# Fitting a Helical Minibinder to TsaE

The surface covered by this binder was a cluster of loops flanked by short stretches of helix, where exposed backbone and charged groups lay among aromatic and aliphatic side chains. It belonged to the tRNA threonylcarbamoyladenosine biosynthesis protein TsaE from an unclassified member of the Bacillota. The binder, 83 residues long, met it with two helices. All structures and effects on binding described here were computed, and none was measured.

Target sequence: MDVGGNLRFVSHSAEQTADLGCGLGRVLKPGDIICLEGDLGAGKTCLARGIARGLGVDAASVSSPTFVLAQEYPGRLKVYHLDLYRLTSSDEVEDAGLDEYIWGGGVAIIEWPEVYTPLREHDRLVVKIMYGPGELCRELVFIPHGERYRRLLEEMRTC

Starting binder sequence: VSEIERRMREIETKLEILDIIQQFLQKLLKEVKEEGGSEEIYRFIEDEIEEVENLMEILKFLYKKLLIEKKEEEAEEEEEENQ

The predicted pose of the binder on its target:
């Protein structure tokens, strides 16, 4: 269901959410930046694990960091999984050196991206996951910012 | 220790416990899949993982709100002391 270049999916389970992430992960290229947004408790970490799986990362090695801000996983590309919830400003992100992961030419998967405002002016893919009408139902909206990500969504449609 | 800091420490402890549980469930799921366990068992474990991760996300939100509140209080105290 395509609206204004966005790609929309409905998920009825954590498995389906992870499978959608896996589909995205298969088409990622070096330098791609994926920002995860949406409703609280809707499944952002599950989606991140799916994306990492599509990049060839062992899903069991992907965890939600509690006290670290970034984890690096070896896949078919270098994967940086960032969780910025402990930070309150862009200066804090840069003071922690996390900008090196975001701009560093691997694949960046960013939870809680809103605190790092330079992202708003950079090409990126935003994936929103929101509650749907049923208890397990989720709506995922893939929002491309920039030509690279519009082409990425076209490739994702044909997989 | 302020009340805000105490609540933040409580959330950190809960996140640590949930992280341990999440890692255990992921390991268990991998083992059950490798041994050819039933689909019913897979789904049960996957549902528990999702529930744990969703709760962690809610706790991270509360933690972030407390952190912002703490920084606002610190800024007010510093301003009053310097005036």
């Amino acid at each position: 269901m395509d609206v204004g270049g966005n790609l929309r999916f409905v998920s009825h389970s954590a498995e389906q959410t992870a499978d959608l992430g896996c589909g995205l992960g298969r088409v990622l290229k070096p330098g791609d930046i994926i920002c995860l947004e949406g409703d609280l408790g809707a499944g952002k970490t599950c989606l991140a694990r799916g994306i990492a799986r599509g990049l060839g990362v062992d899903a069991a090695s992907v965890s939600s960091p509690t006290f670290v801000l970034a984890q690096e996983y070896p896949g078919r590309l270098k994967v940086y999984h960032l969780d910025l919830y402990r930070l309150t400003s862009s200066d804090e992100v840069e003071d922690a050196g996390l900008d090196e992961y975001i701009w560093g030419g691997g694949v960046a998967i960013i939870e809680w991206p809103e605190v790092y405002t330079p992202l708003r002016e950079h090409d990126r893919l935003v994936v929103k996951i929101m509650y749907g009408p049923g208890e397990l139902c989720r709506e995922l909206v893939f929002i491309p910012h920039g030509e690279r990500y519009r082409r990425l969504l076209e490739e994702m449609r044909t997989c | 220790v302020s009340e805000i800091e105490r609540r933040m420490r409580e959330i950190e402890t809960k996140l640590e416990i949930l992280d341990i549980i999440q890692q255990f469930l992921q390991k268990l799921l991998k083992e059950v899949k490798e041994e050819g366990g039933s689909e019913e068992i897979y789904r049960f474990i996957e549902d528990e993982i999702e529930e744990v991760e969703n709760l962690m996300e809610i706790l991270k939100f509360l933690y972030k709100k407390l952190l912002i509140e703490k920084k606002e209080e610190e800024a007010e105290e510093e301003e009053e002391e310097n005036q």

Each variant was made from the incumbent, the best design up to that point, and compared with it. Changes always refer to binder residues.

## The Arg86 loop and the surface around Leu40

The first variant combined Glu12Asn in helix 1 with Ile58Leu in helix 2 and was predicted to be strongly deleterious. Glu12 had formed a salt bridge with the target's Arg86, which a shorter, uncharged asparagine could not reproduce, while Ile58 had only grazed the target's Leu40. The variant had no reliable modelled placement on the target, and the loss could not be assigned to either change.

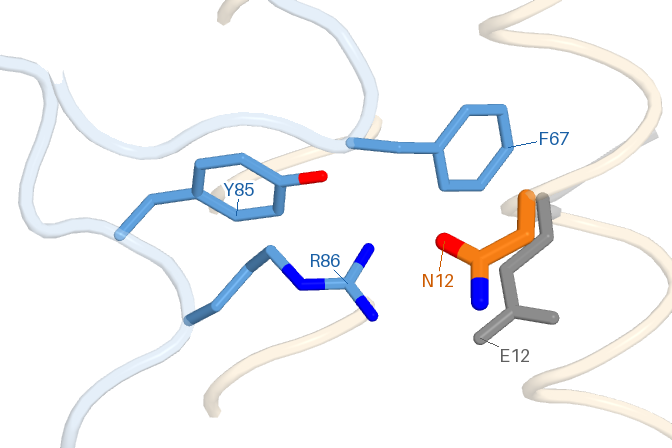
Glu12Asn near the target's Phe67, Tyr85 and Arg86, with the variant overlaid on the incumbent's pose, the old side chain in gray, the new one in orange and target residues in blue. Throughout, dashed lines are the polar contacts of just the one model drawn; a bond that most other predictions lack is treated as absent in the text.

Gln22Met with Phe61Leu also had a strongly deleterious predicted effect. Gln22, in helix 1, had lain at the edge of contact with the target's Thr45, Arg49 and residues 62 to 64. Phe61, in helix 2, had rested against the target's Leu40 and Trp112. The pair removed a polar amide and an aromatic ring, and the resulting binding mode was uncertain.

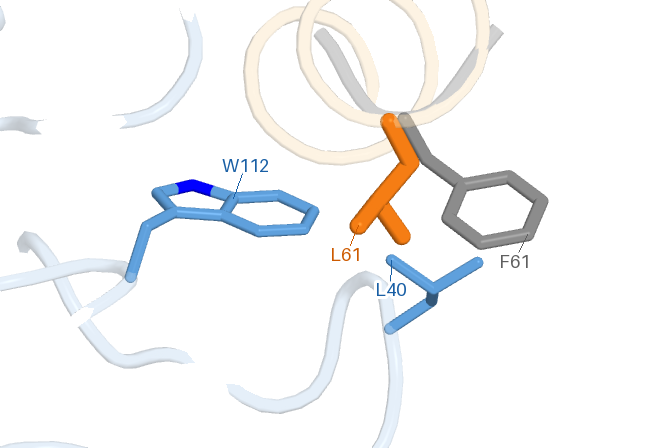
Phe61Leu beside the target's Leu40 and Trp112, with the variant overlaid on the incumbent's pose.

Made alone, Phe61Leu was predicted to be deleterious, though less severely. Its placement was again unreliable. Leucine is hydrophobic but lacks the broad, flat face of phenylalanine, so it probably covered the target's Leu40 and Trp112 less well.

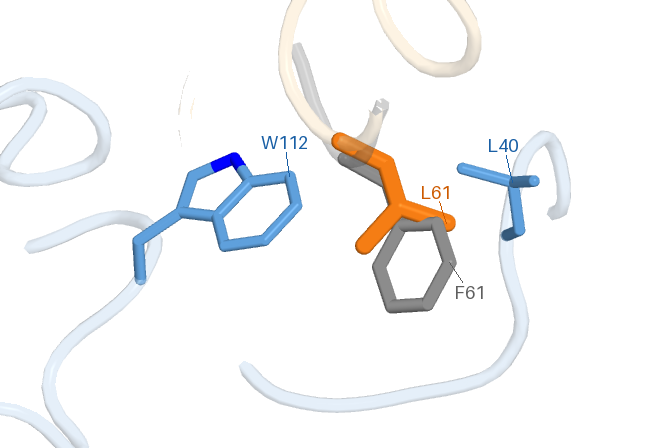
Phe61Leu with the target's Leu40 and Trp112.

For Phe61Tyr together with Ile68Ser, the prediction was strongly deleterious. Tyrosine kept the ring but brought a hydroxyl to a largely nonpolar contact, and serine removed most of the helix 2 side chain that had leaned on the target's Thr88. Either might have been costly, and no dependable complex emerged to distinguish them.

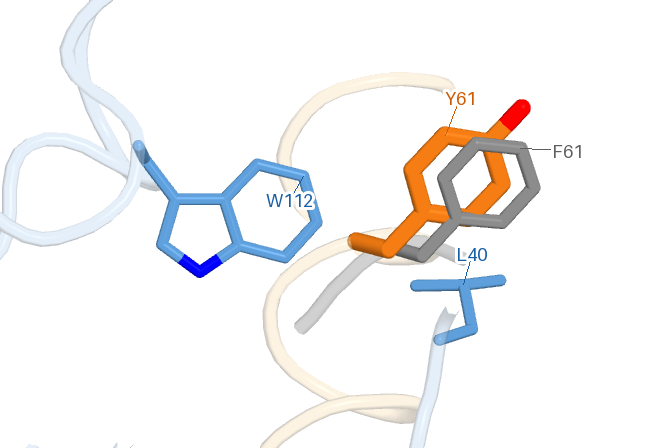
Phe61Tyr near the target's Leu40 and Trp112, with the variant overlaid on the incumbent's pose.

## The glycine-rich loop and its neighboring helices

The single change Glu57Met was predicted to be highly deleterious. From helix 2, Glu57 had packed against the target's Leu40, Gly41 and Lys44, accepted a hydrogen bond from the Gly41 backbone and formed a salt bridge with Lys44. Methionine offers similar length without the carboxylate. The variant could not be placed with confidence, which suggested that this site depended on the polar interactions as well as on packing.

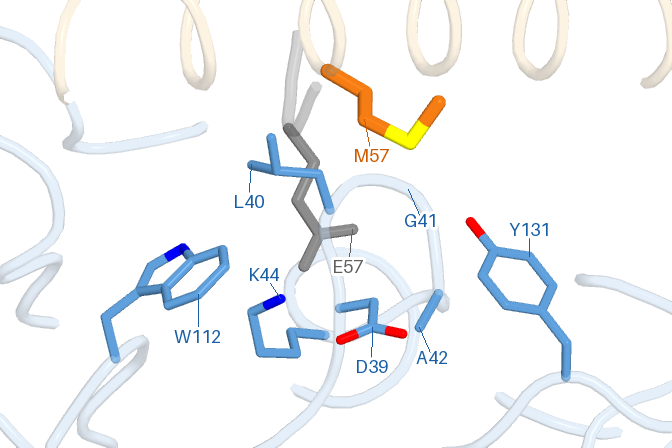
Glu57Met among target residues including Leu40, Gly41, Lys44 and Trp112.

Glu46Phe, earlier in helix 2, was predicted to be beneficial. The glutamate had sat close to the target's Glu15, a pairing of like charges, whereas phenylalanine packed against both Ala14 and Glu15 of the target. Relief of repulsion and added nonpolar contact were the likely reasons for the gain.

Elsewhere, the binder's Ile58 settled onto the target's Leu40, and Lys71 replaced Ile68 in packing against the target's Thr88. The binder's Glu50 lost its salt bridge to the target's Arg138. This variant became the incumbent.

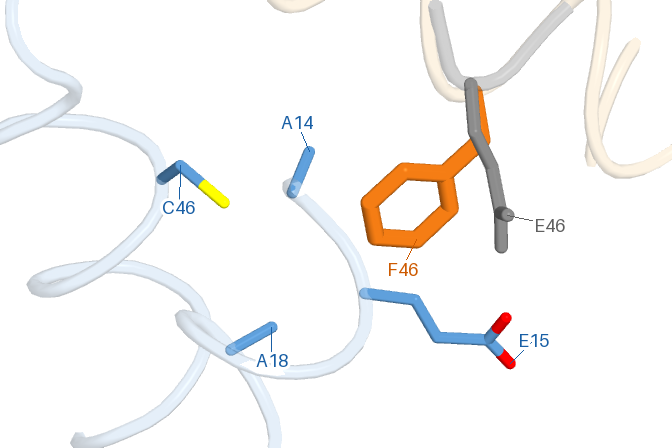
Glu46Phe beside the target's Ala14, Glu15, Ala18 and Cys46.

## Along helix 2, between Thr88 and Ala14 of the target

Pairing Phe61Leu with Leu67Lys gave a deleterious prediction. In this background Leu61 still touched the target's Leu40 and Trp112. Leu67 had packed on the target's Arg86 and Thr88; lysine kept the Thr88 contact, hydrogen-bonded to the Arg86 backbone and formed a salt bridge with the target's Glu92. The binder's Lys71 no longer packed on Thr88. The new polar contacts did not yield a better design, perhaps because they came with a change at position 61 that had already been unfavorable alone.

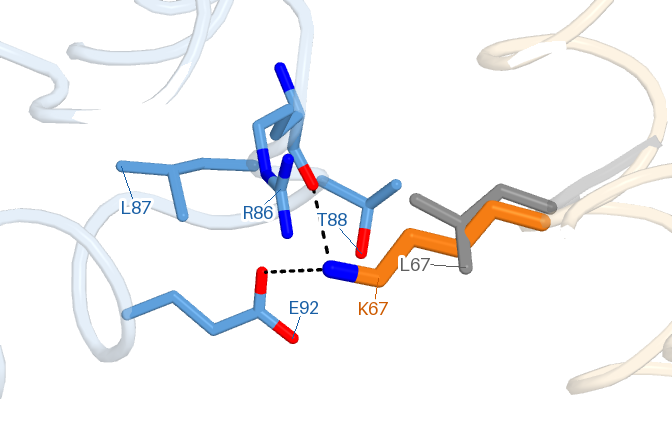
Leu67Lys with the target's Arg86, Leu87, Thr88 and Glu92.

Ile58Arg was predicted to be deleterious. Isoleucine had been packing against the target's Leu40, which arginine scarcely reached. The binder's Gln26 gained a hydrogen bond to the backbone of the target's Val62, but this apparently did not make up for exchanging a compact hydrophobic contact for a flexible, charged side chain.

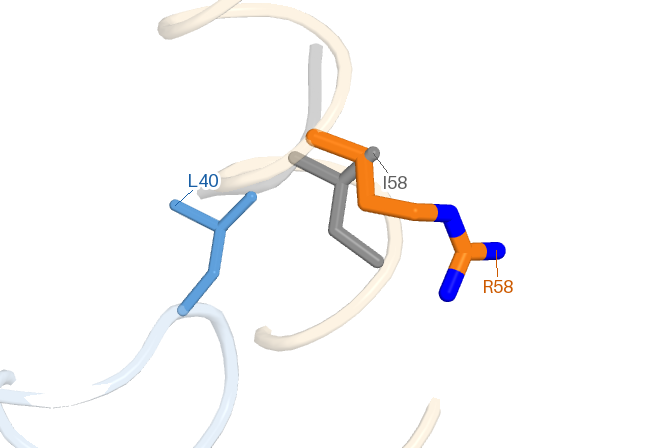
Ile58Arg next to the target's Leu40.

The predicted effect of Asp47Glu was neutral. Aspartate had only brushed the target's Ala14, and the longer glutamate made no consistent contact, although the binder's Glu50 now packed against the target's Cys46. Keeping the same charge at a peripheral position seemed to matter little, and the incumbent was retained.

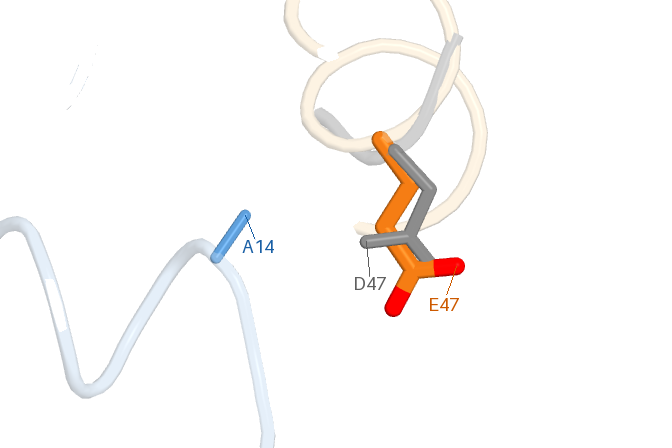
Asp47Glu near the target's Ala14.

Glu50Ile combined with Tyr63Asp was predicted to be deleterious. Isoleucine kept the contact that Glu50 had made with the target's Ala14. Tyr63 had packed against the target's Tyr85 and Arg86, whereas aspartate touched only Tyr85, adding a hydrogen bond to it.

The binder's Lys64 gained packing on Tyr85, and Gln26 bonded to the target's Val62 backbone. However, the binder's Phe61, Leu67 and Lys71 lost packing with the target's Trp112, Arg86 and Thr88, respectively. A looser fit along this end of the helix could explain the result, though neither change was tested alone.

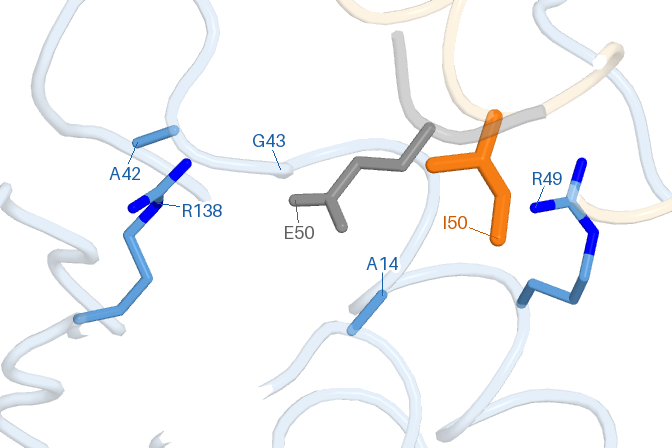
Glu50Ile among target residues including Ala14, Arg49 and Arg138.

A strongly deleterious effect was predicted for Glu53Asn with Leu67Glu. Glu53 had packed on the target's Thr45 and paired with its Arg49, a salt bridge unavailable to asparagine. At position 67, an acid replaced the leucine lying on the target's Arg86 and Thr88, possibly within repulsive range of its Glu92. Without a trustworthy modelled complex, both explanations remained tentative.

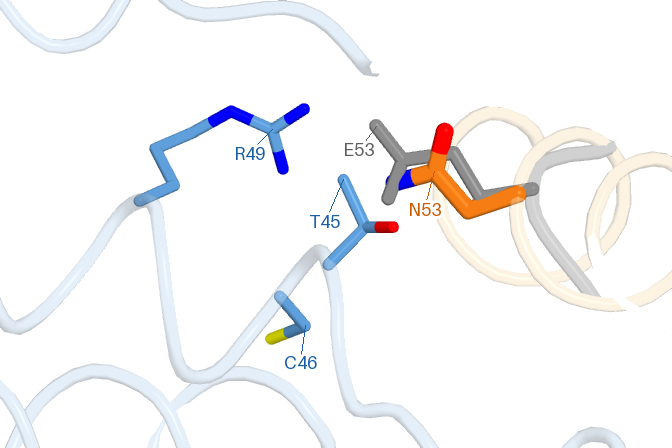
Glu53Asn near the target's Thr45, Cys46 and Arg49, with the variant overlaid on the incumbent's pose.

Glu12Gln and Glu50Asp were together predicted to be neutral. Glutamine gave up the salt bridge with the target's Arg86 and packed against its Phe67, while aspartate preserved the contact with its Ala14. The bridge from position 12 thus appeared dispensable in this setting, a caution against blaming its loss alone for the first variant's result. Neither change was carried forward.

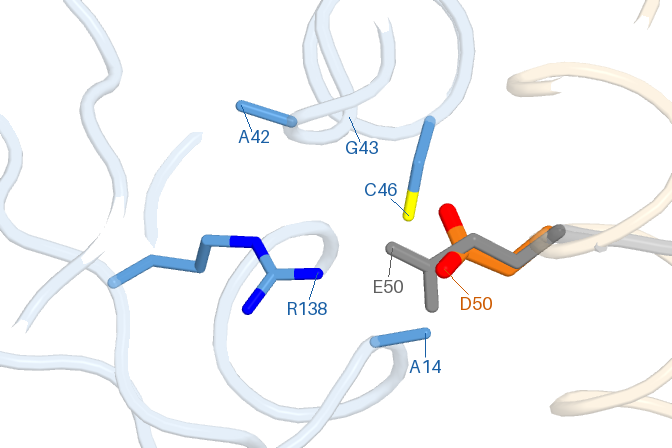
Glu50Asp among target residues including Ala14, Cys46 and Arg138.

## The Ala60 and Tyr85 flanks and the binder's tail

The combination of Gln26Leu and Lys64His was predicted to be strongly beneficial. In helix 1, Gln26 had packed against the target's Arg49, and leucine instead met its Ala60, a suitable nonpolar partner. In helix 2, histidine preserved the hydrogen bonds that Lys64 had made to the backbone of the target's Tyr85 and Leu87. It also kept the packing on Trp112 and added packing on Thr88. A compact ring may have served this loop better than a flexible lysine.

The binder's Gln23 gained a hydrogen bond to the target's Ser63, and Phe46 and Glu50 both packed against the target's Cys46. Meanwhile, the binder's Lys30 lost its salt bridge to the target's Asp58, and Lys60 lost packing on the target's Trp112. The gain could be credited only to the pair, and both changes entered the incumbent.

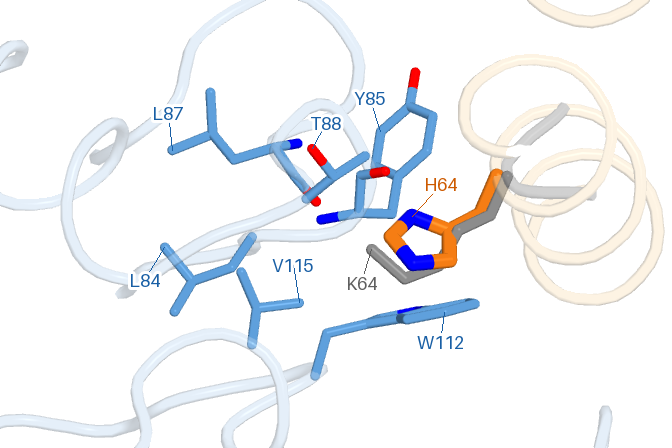
Lys64His among target residues including Tyr85, Leu87, Thr88 and Trp112.

Asp47Glu with Tyr63Phe came out neutral in the prediction and was not kept. Where Asp47 had just skirted the target's Ala14, glutamate now hydrogen-bonded to its backbone. Tyr63 had been packing on the target's Tyr85, and phenylalanine reached Arg86 as well. These added contacts brought no clear advantage, but the tyrosine hydroxyl appeared unnecessary.

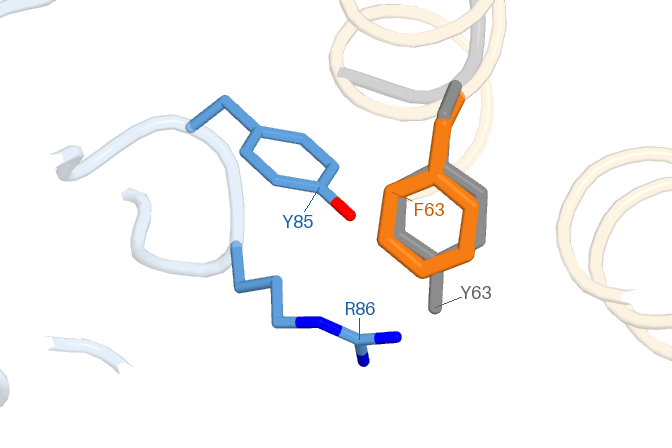
Tyr63Phe beside the target's Tyr85 and Arg86.

Glu80Arg, near the end of helix 2, was predicted to be neutral. Neither side chain made lasting contact with the target, which probably explained why a charge reversal was tolerated. The salt bridge between the binder's Lys30 and the target's Asp58 reappeared far from the change, and the incumbent stood.

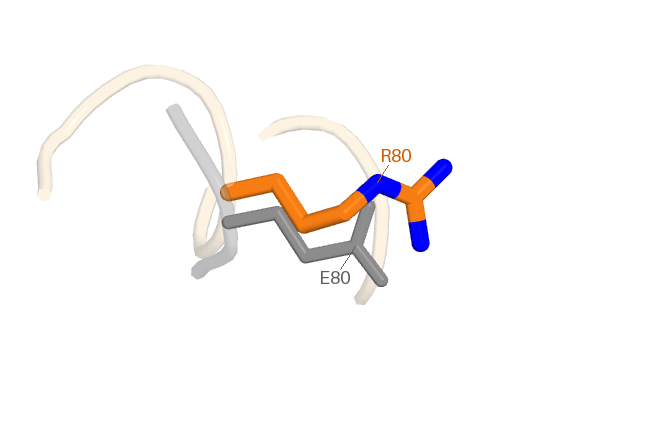
Glu80Arg, with no target residue close enough to be drawn.

## The assembled interface

The best design carried Gln26Leu, Glu46Phe and Lys64His. Its interface was modelled with confidence, and it was predicted to be a large improvement on the starting binder.

Final binder sequence: VSEIERRMREIETKLEILDIIQQFLLKLLKEVKEEGGSEEIYRFIFDEIEEVENLMEILKFLYHKLLIEKKEEEAEEEEEENQ

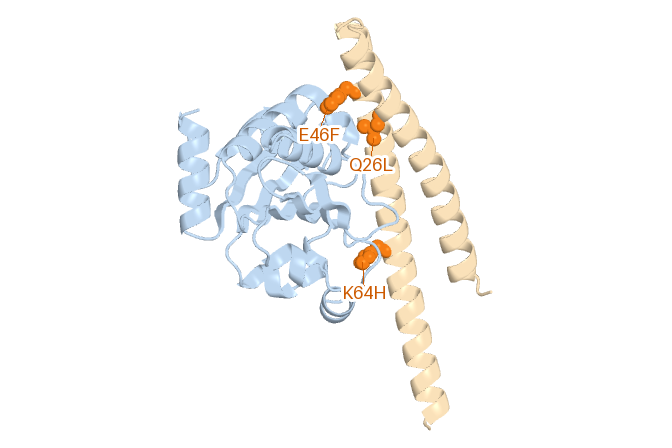
The final complex, with the target in pale blue, the binder in pale orange and side chains that differ from the start as orange spheres.

The predictions favored a polar center with hydrophobic packing on either side. At the center, the binder's Glu57 supplied a carboxylate for the target's Gly41 backbone and Lys44. Glu53 paired with the target's Arg49, Asn54 bonded to its glycine-rich loop, and Lys60 paired with its Asp83. Of these four binder positions, only 57 was tested alone, and 54 and 60 were never changed.

Around that center, the predictions favored phenylalanine at binder position 61 against the target's Leu40 and Trp112, isoleucine at 58 against Leu40, and phenylalanine at 46 over the target's Ala14, Glu15, Ala18 and Cys46. They favored Leu26 and His64 as a pair, the first on the target's Ala60 and the second bonded to the backbone of its Tyr85 loop. Either aromatic residue tried at 63 was tolerated, and both variants that put a charge in place of Leu67 fared worse, though each carried a second change.

The choices to avoid, on this computed evidence, were an acid at 46 facing the target's Glu15, loss of the carboxylate at 57, arginine at 58 and loss of the ring at 61. The changes tried at peripheral positions 47 and 80 offered little, and an extra hydrogen bond or salt bridge was no guarantee of better predicted binding.